Single mutations in a nanobody and their predicted effects at the interface

The target is a Plasmodium falciparum erythrocyte membrane protein-1 N-terminal segment domain-containing protein from the Patescibacteria group.

Target sequence, possibly one domain of the protein: MSFFKNFLMKKLLKSKMKDIPEAEQEKMLNAIEKNPDFFQNIASEVQAKMKEGKDQMTATMEVMQKHQDELKKIMNN

Starting nanobody sequence: QVQLVETGGGLVQPGGSLRLSCTASGFTFSKYSMNWVRQAPGKGLEWLSRISRDGSTTKYADSVKGRFTISRDNAKNTLYLQMNSLQPDDTAVYFCARFTTIGDNFIDAEFSWGQGTQVTVSS

Predicted structure:
Amino acid sequence: MSFFKNFLMKKLLKSKMKDIPEAEQEKMLNAIEKNPDFFQNIASEVQAKMKEGKDQMTATMEVMQKHQDELKKIMNN
Amino acid sequence: QVQLVETGGGLVQPGGSLRLSCTASGFTFSKYSMNWVRQAPGKGLEWLSRISRDGSTTKYADSVKGRFTISRDNAKNTLYLQMNSLQPDDTAVYFCARFTTIGDNFIDAEFSWGQGTQVTVSS
């Protein structure tokens, strides 16, 4: 159940990352799989900003800029 | 090193047009989606548009849809933004940026952007 759910999520996420090199896709997928609470917090903060009226890309940029140092550590190991 | 250099800004009257260019170096430009972002005086960043690595897919913020057109020339490592029907609210510094999204959710450890080019729309 858990493995199948993660496999399906990985396929869905990769289909949304076709605009980046394969090696970077795998790096992002690995980071998400190993750090689910961090990325869930990111998603929740983005949704909160969108409820304030910001478009999703602007909201995402603000949240990612705020968390950039920790994200850099996660993506590099 | 990733370098992005924006040009083509300037002063225009309301209703006017400008074409911004962004020259990229230090990475394989054709392997990355690219974005235009702006920052108006005293305001936060605003995402404007994204174009896929081969140019086949574009997306726009509602605020510029129908007025702005993103394009790219991978042979010249150059990103473009054609801006039409400019209004005073479009006054901002415009940046090209390399960052990545996962669908509508953005996850990228590193932004790369240029120094920006000033666009001023006033009568």
């Amino acid at each position: 159940m858990s493995f199948f759910k993660n496999f399906l999520m990985k396929k869905l996420l990769k289909s949304k990352m076709k605009d980046i090199p394969e090696a970077e896709q795998e790096k992002m997928l690995n980071a998400i799989e190993k750090n689910p609470d961090f990325f869930q917090n990111i998603a929740s903060e983005v949704q909160a900003k969108m409820k304030e009226g910001k478009d999703q890309m602007t909201a995402t940029m603000e949240v990612m800029q705020k968390h950039q140092d920790e994200l850099k550590k996660i993506m590099n190991n | 090193q990733v370098q992005l250099v924006e040009t083509g800004g300037g002063l225009v009257q309301p209703g006017g047009s400008l074409r911004l260019s962004c020259t990229a170096s230090g990475f394989t430009f054709s392997k990355y989606s690219m974005n235009w972002v702006r920052q108006a005086p005293g305001k936060g960043l605003e995402w404007l548009s994204r174009i896929s690595r081969d140019g086949s897919t574009t997306k726009y913020a509602d605020s510029v849809k129908g007025r702005f057109t993103i394009s790219r020339d991978n042979a010249k490592n150059t990103l473009y933004l054609q801006m039409n029907s400019l209004q005073p609210d479009d006054t901002a510094v415009y940046f090209c940026a390399r960052f990545t999204t996962i669908g509508d959710n953005f996850i990228d450890a590193e932004f790369s952007w240029g120094q920006g080019t000033q666009v001023t729309v006033s009568s």

All structures and effects on binding described here are computed rather than measured, and are best read as plausible estimates.

The first mutant carries D104H in the binder's CDR3, and its predicted affinity is essentially unchanged. Neither it nor the starting design can be placed reliably on the target, so there are no contacts through which to interpret the exchange of an acidic side chain for histidine. D104 is retained.

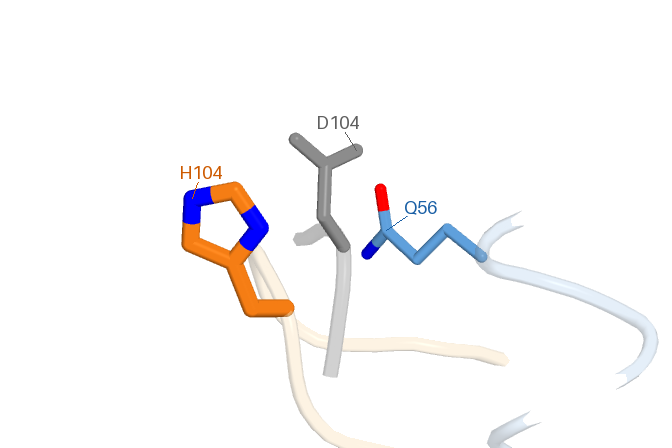
D104H beside target Q56, with the old side chain in gray, the new one in orange and target residues in blue. Each close-up shows one of several predicted models, with close polar atoms joined by dashes; only those that persist from model to model count as bonds in the text.

F106A, also in CDR3, is expected to enhance affinity greatly. The binder now adopts a well-defined pose, in which A106 rests against T60 and M61 on a target helix and its backbone hydrogen-bonds to T60. The phenyl ring was probably too large to let the main chain approach the helix so closely. This mutant becomes the best design so far.

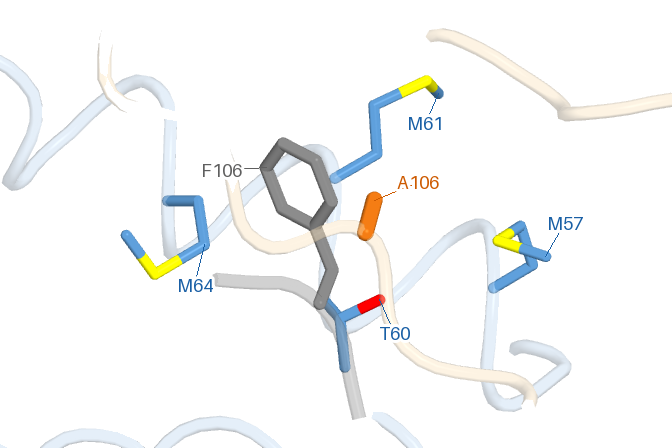
F106A with target M57, T60, M61 and M64.

With S33G added in CDR1, predicted affinity is higher. The serine's hydrogen bond to target D19 gives way to one between the two backbones. Binder K31 and Y32 also gain contact with target P21, and Y32 forms a hydrogen bond to target E24. Removing the side chain seems to let CDR1 settle against this target loop, and the mutation is carried forward.

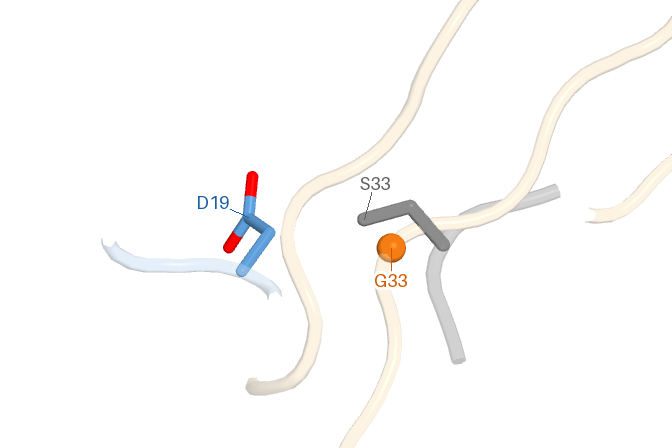
S33G with target D19.

The CDR1 mutation K31D leaves predicted affinity about where it was. Aspartate lies against target P21 just as lysine does, which suggests that this contact with an uncharged ring is indifferent to the sign of the binder's charge. The design keeps K31.

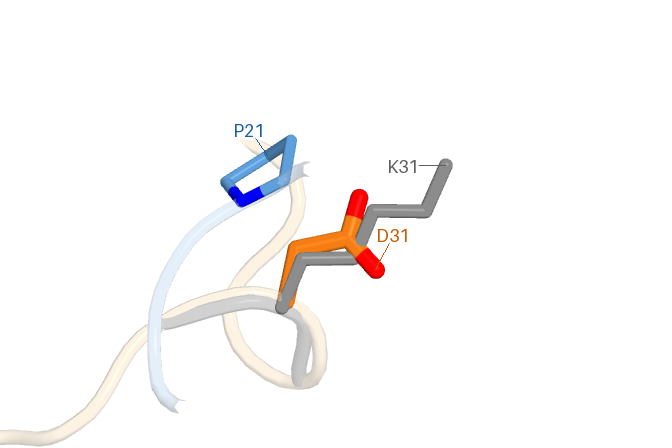
K31D next to target P21.

In CDR3, F111P is expected to enhance affinity. The phenylalanine packs against target M61 and M64, whereas proline only grazes target Q68, and binder N105 also loses its packing on target Q56. These losses do not explain the gain; one possibility is that proline restricts the backbone to a favorable loop shape. F111P joins F106A and S33G in the best design so far.

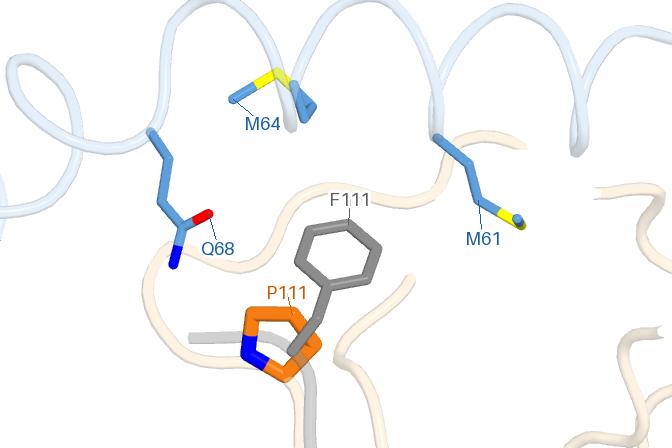
F111P with target M61, M64 and Q68.

Predicted affinity is much lower for F99G, near the start of CDR3. The aromatic ring's contact with target M61 disappears, leaving a glycine that hardly reaches target I20. Binder L45 also parts from target M61, binder D104 from target Q56, and binder A106 loses its backbone hydrogen bond to target T60. F99 appears both to cover the methionine and to support the surrounding interface, and it is kept.

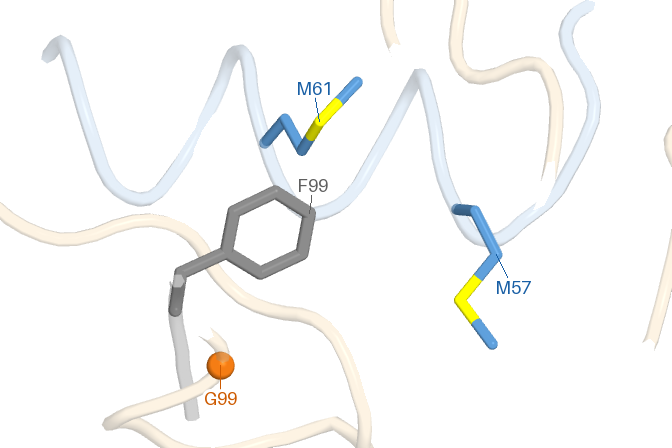
F99G with target M57 and M61.

The CDR3 mutant A109Q has lower predicted affinity than the best design so far. Glutamine preserves the alanine's backbone hydrogen bond to target Q68 and its packing on target L71 and K72, and even extends to target M75. No lost contact accounts for the decline, although placing a polar amide against leucine and methionine may carry a desolvation cost.

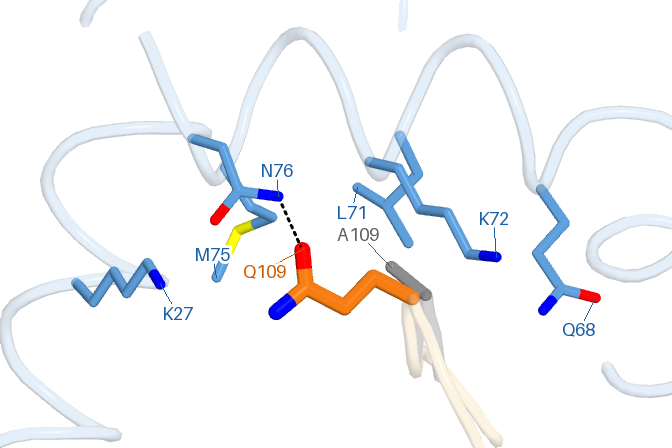
A109Q among target K27, Q68, L71, K72, M75 and N76.

A109F, at the same position, is expected to reduce affinity sharply. The ring lies against target L71 and M75, but the backbone hydrogen bond to target Q68 and the contact with target K72 are gone. Neighboring binder E110 also loses its packing and salt bridge with K72. Although hydrophobic, phenylalanine probably pushes this stretch of the loop out of position, so alanine stays.

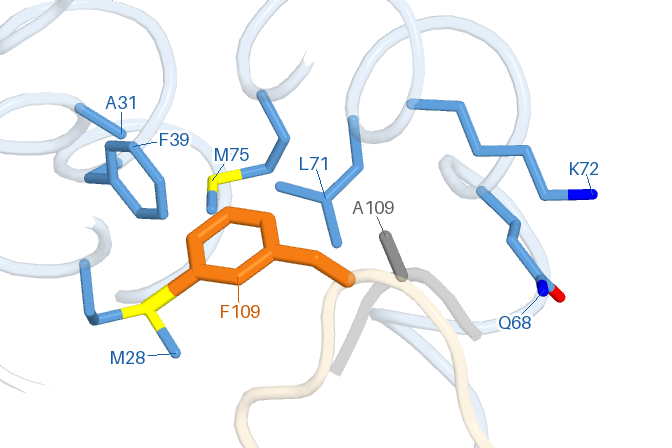
A109F among target M28, A31, F39, Q68, L71, K72 and M75.

Y32N in CDR1 gives a far lower predicted affinity. Tyrosine packs against target I20, P21 and E24 and hydrogen-bonds to E24, whereas asparagine makes only marginal contact with target D19. The short amide apparently cannot replace a side chain that offers both a broad nonpolar face and a distant hydroxyl group. Y32 is retained.

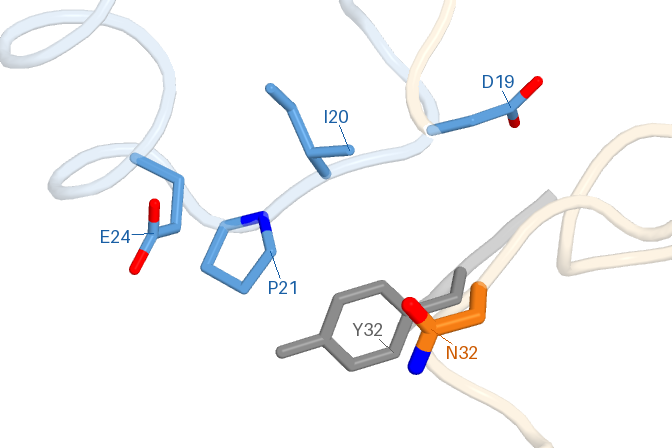
Y32N with target D19, I20, P21 and E24.

The CDR3 mutation I107Y is expected to reduce affinity. Isoleucine sits against target M28 and M64; tyrosine keeps M64 but exchanges M28 for target F39 and I42. Binder N105 gains packing on target Q56 and a hydrogen bond to target T60, while binder A106 loses both its packing and its backbone hydrogen bond there. Accommodating the larger ring seems to shift the loop at the expense of A106, and the mutation is not kept.

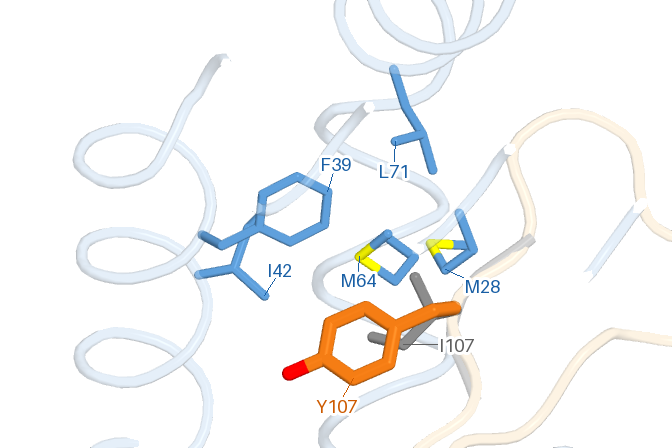
I107Y with target M28, F39, I42, M64 and L71.

When P111Q is introduced in CDR3, predicted affinity is much lower. Where proline only brushes target Q68, glutamine hydrogen-bonds to target Q65. Binder I102 and N105 gain packing on target K16 and Q56, respectively, and binder W113 takes over from framework W47 against target M61. The added contacts do not explain the outcome. Since proline is favored over both phenylalanine and glutamine, its value plausibly lies in shaping the backbone, and it remains in place.

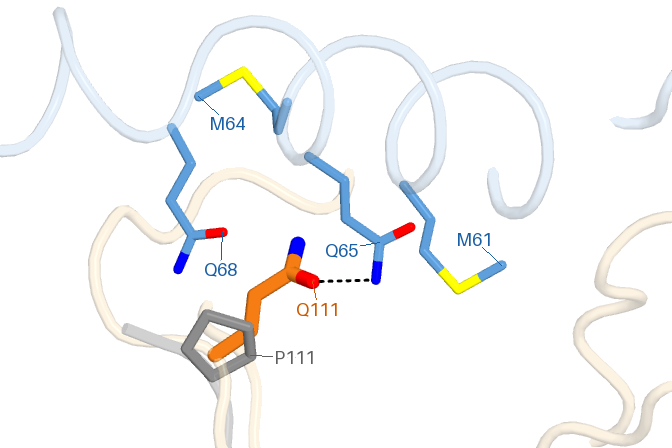
P111Q with target M61, M64, Q65 and Q68.

A large reduction in affinity is expected from I102E, in CDR3. Isoleucine makes a hydrophobic contact with target M17, and with glutamate in its place the binder no longer has a reliable pose. The new contacts therefore cannot be read, but the cost of burying a carboxylate beside methionine is a likely cause. The design keeps I102.

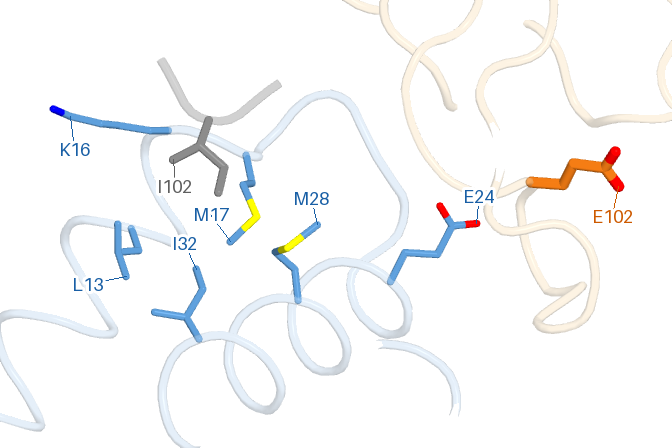
I102E, overlaid on the earlier design's pose, with target L13, K16, M17, E24, M28 and I32.

E110S, further along CDR3, makes no appreciable difference to predicted affinity. Glutamate packs against target K72 and forms a salt bridge with it, while serine only skims target Q68 and K72. The ion pair thus seems to contribute little, as is common when water competes for the charges. The best design so far is unchanged.

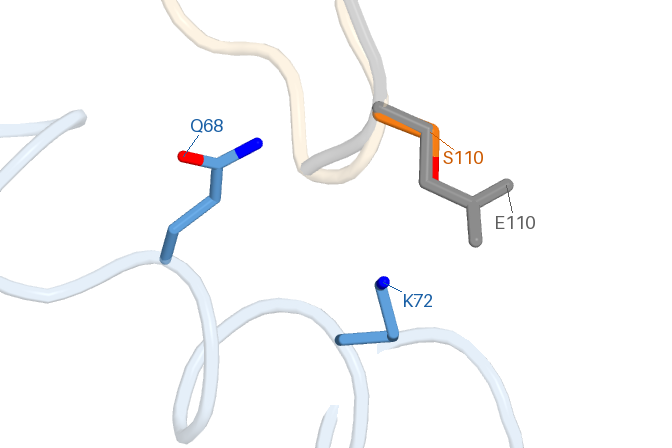
E110S with target Q68 and K72.

For the CDR3 mutant N105G, predicted affinity is lower. Asparagine hydrogen-bonds to target Q56 and rests on target T60, but glycine has only faint contact with these residues and with target M57. The loss of a polar side chain suited to this part of the helix, perhaps together with greater loop flexibility, would account for the decline. N105 stays.

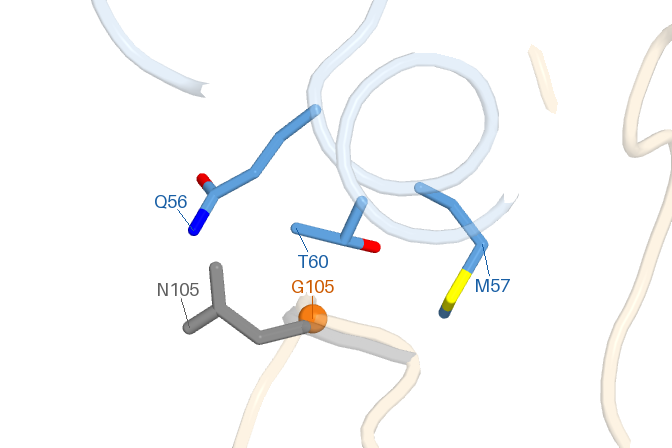
N105G with target Q56, M57 and T60.

At the adjacent position, A106G is expected to reduce affinity greatly. Alanine's backbone hydrogen bond to target T60 and its packing on target T60 and M61 give way to glancing contacts. Binder D104 and N105 lose their packing on target Q56 and T60, respectively, and binder A109 gains target M75 but loses its hydrogen bond to target Q68. The alanine's methyl group, which is retained, appears to help seat much of CDR3.

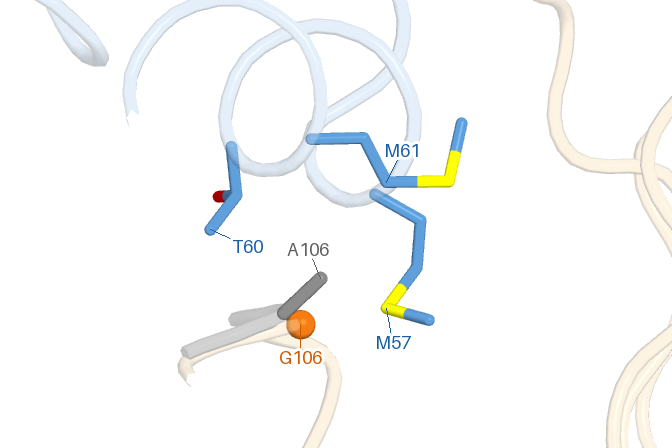
A106G with target M57, T60 and M61.

In CDR1, G33R results in much lower predicted affinity. Arginine packs on target D19 and forms a salt bridge with it, replacing glycine's backbone hydrogen bond. Binder N105 gains contacts with target Q56 and T60, but binder Y32 loses its packing on target I20 and P21 and its hydrogen bond to target E24. As with serine, a side chain here seems to hold Y32 away from the target, so glycine is kept.

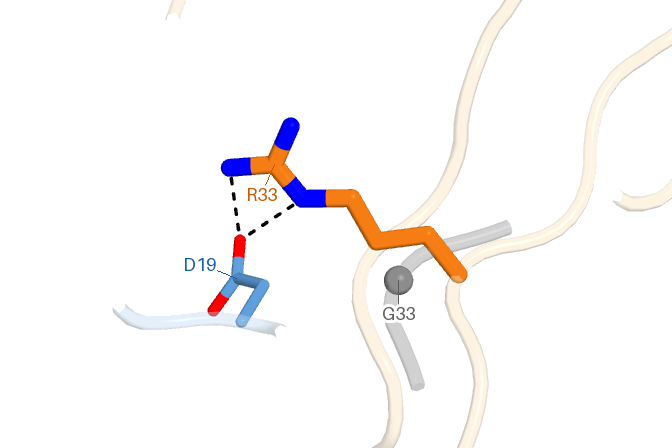
G33R with target D19.

The mutant with N35L, at the end of CDR1, has far lower predicted affinity. Both side chains scarcely reach target M57, so the effect is probably indirect. Binder F99 moves from target M61 to D19, and binder T100 and T101 lose target I20 and M57, while binder I102 and I107 gain target M64 and M61, respectively. This rearrangement suggests that N35 supports the conformation of CDR3 in a way leucine cannot, and the asparagine remains.

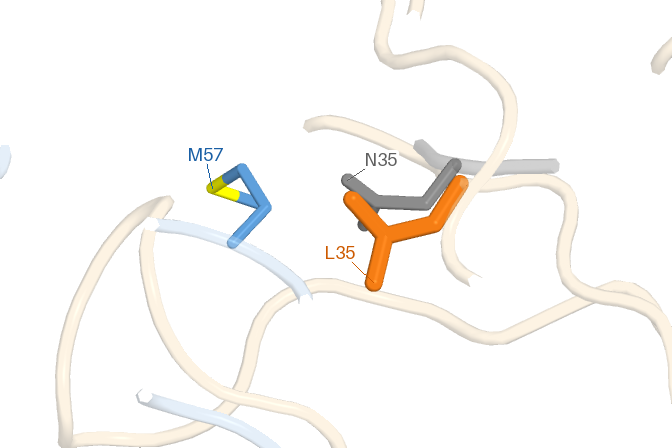
N35L near target M57.

A106L in CDR3 is expected to reduce affinity markedly. Leucine still packs on target T60 and M61 but lacks alanine's backbone hydrogen bond to T60. Binder N105 loses contact with T60, binder A109 its hydrogen bond to target Q68, and binder E110 its salt bridge, although binder I102 and A109 newly reach target K16 and M75. Taken with phenylalanine and glycine, leucine points to a space that fits a methyl group and little more. A106 is kept.

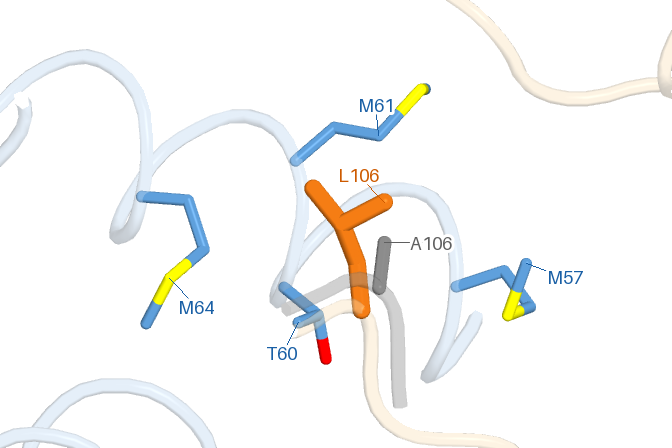
A106L with target M57, T60, M61 and M64.

With T101I in CDR3, predicted affinity is much lower. Isoleucine keeps threonine's contact with target M57 and adds target T60, and binder I102 and A109 again gain target K16 and M75. However, binder G103 loses its backbone hydrogen bond with target K16, and binder N105 loses both its hydrogen bond to target Q56 and its packing on T60. The larger, nonpolar side chain may crowd N105 off the helix, and it is not adopted.

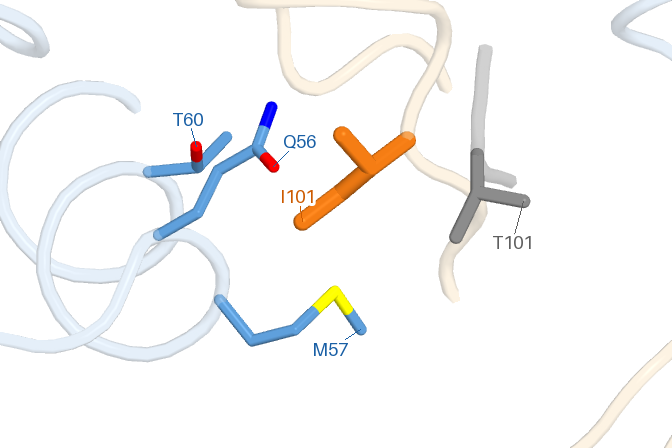
T101I with target Q56, M57 and T60.

The best design overall combines S33G, F106A and F111P. Its predicted affinity is far higher than that of the starting nanobody, and its interface is modelled with confidence.

Final sequence: QVQLVETGGGLVQPGGSLRLSCTASGFTFSKYGMNWVRQAPGKGLEWLSRISRDGSTTKYADSVKGRFTISRDNAKNTLYLQMNSLQPDDTAVYFCARFTTIGDNAIDAEPSWGQGTQVTVSS

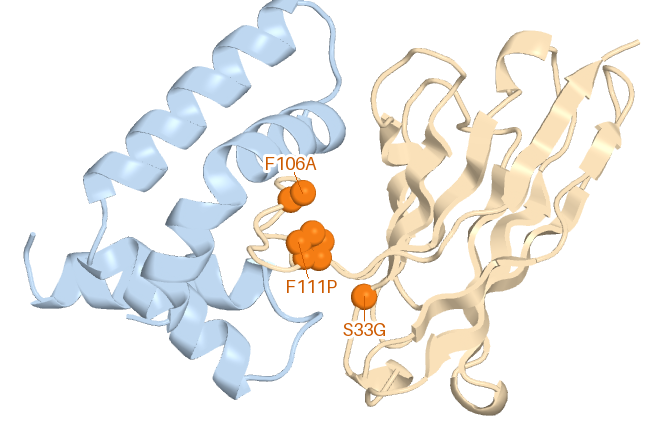
The final complex, with the target in pale blue, the binder in pale orange and the side chains that differ from the start as orange spheres.

The predictions favor a binder whose CDR3 lies close against the target's methionine-rich helical surface while CDR1 meets the target loop around D19 to P21. Hydrophobic binder side chains carry much of this interface: F99 on target M61, I102 on target M17, and I107 on target M28 and M64, with framework V37, L45 and W47 also gathered around M61. In CDR1, the aromatic ring and hydroxyl of Y32 suit target I20, P21 and E24. Small residues are favored at three binder positions whose backbones hydrogen-bond to the target, namely glycine at 33 and alanine at 106 and 109. The modestly sized polar residues T101 and N105 suit the target helix from Q56 to T60, while binder N35 and P111 probably serve by shaping CDR3.

By the same predictions, a binder should avoid added bulk at positions 33, 101, 106, 107 and 109, a negative charge at 102, leucine at 35, loss of the rings at 32, 99 and 111, and glycine at 105 or 106. Charge at binder positions 31 and 110 appears to matter little. A new salt bridge or extra packing is generally not favored when it displaces the backbone hydrogen bonds that hold the loops against this target.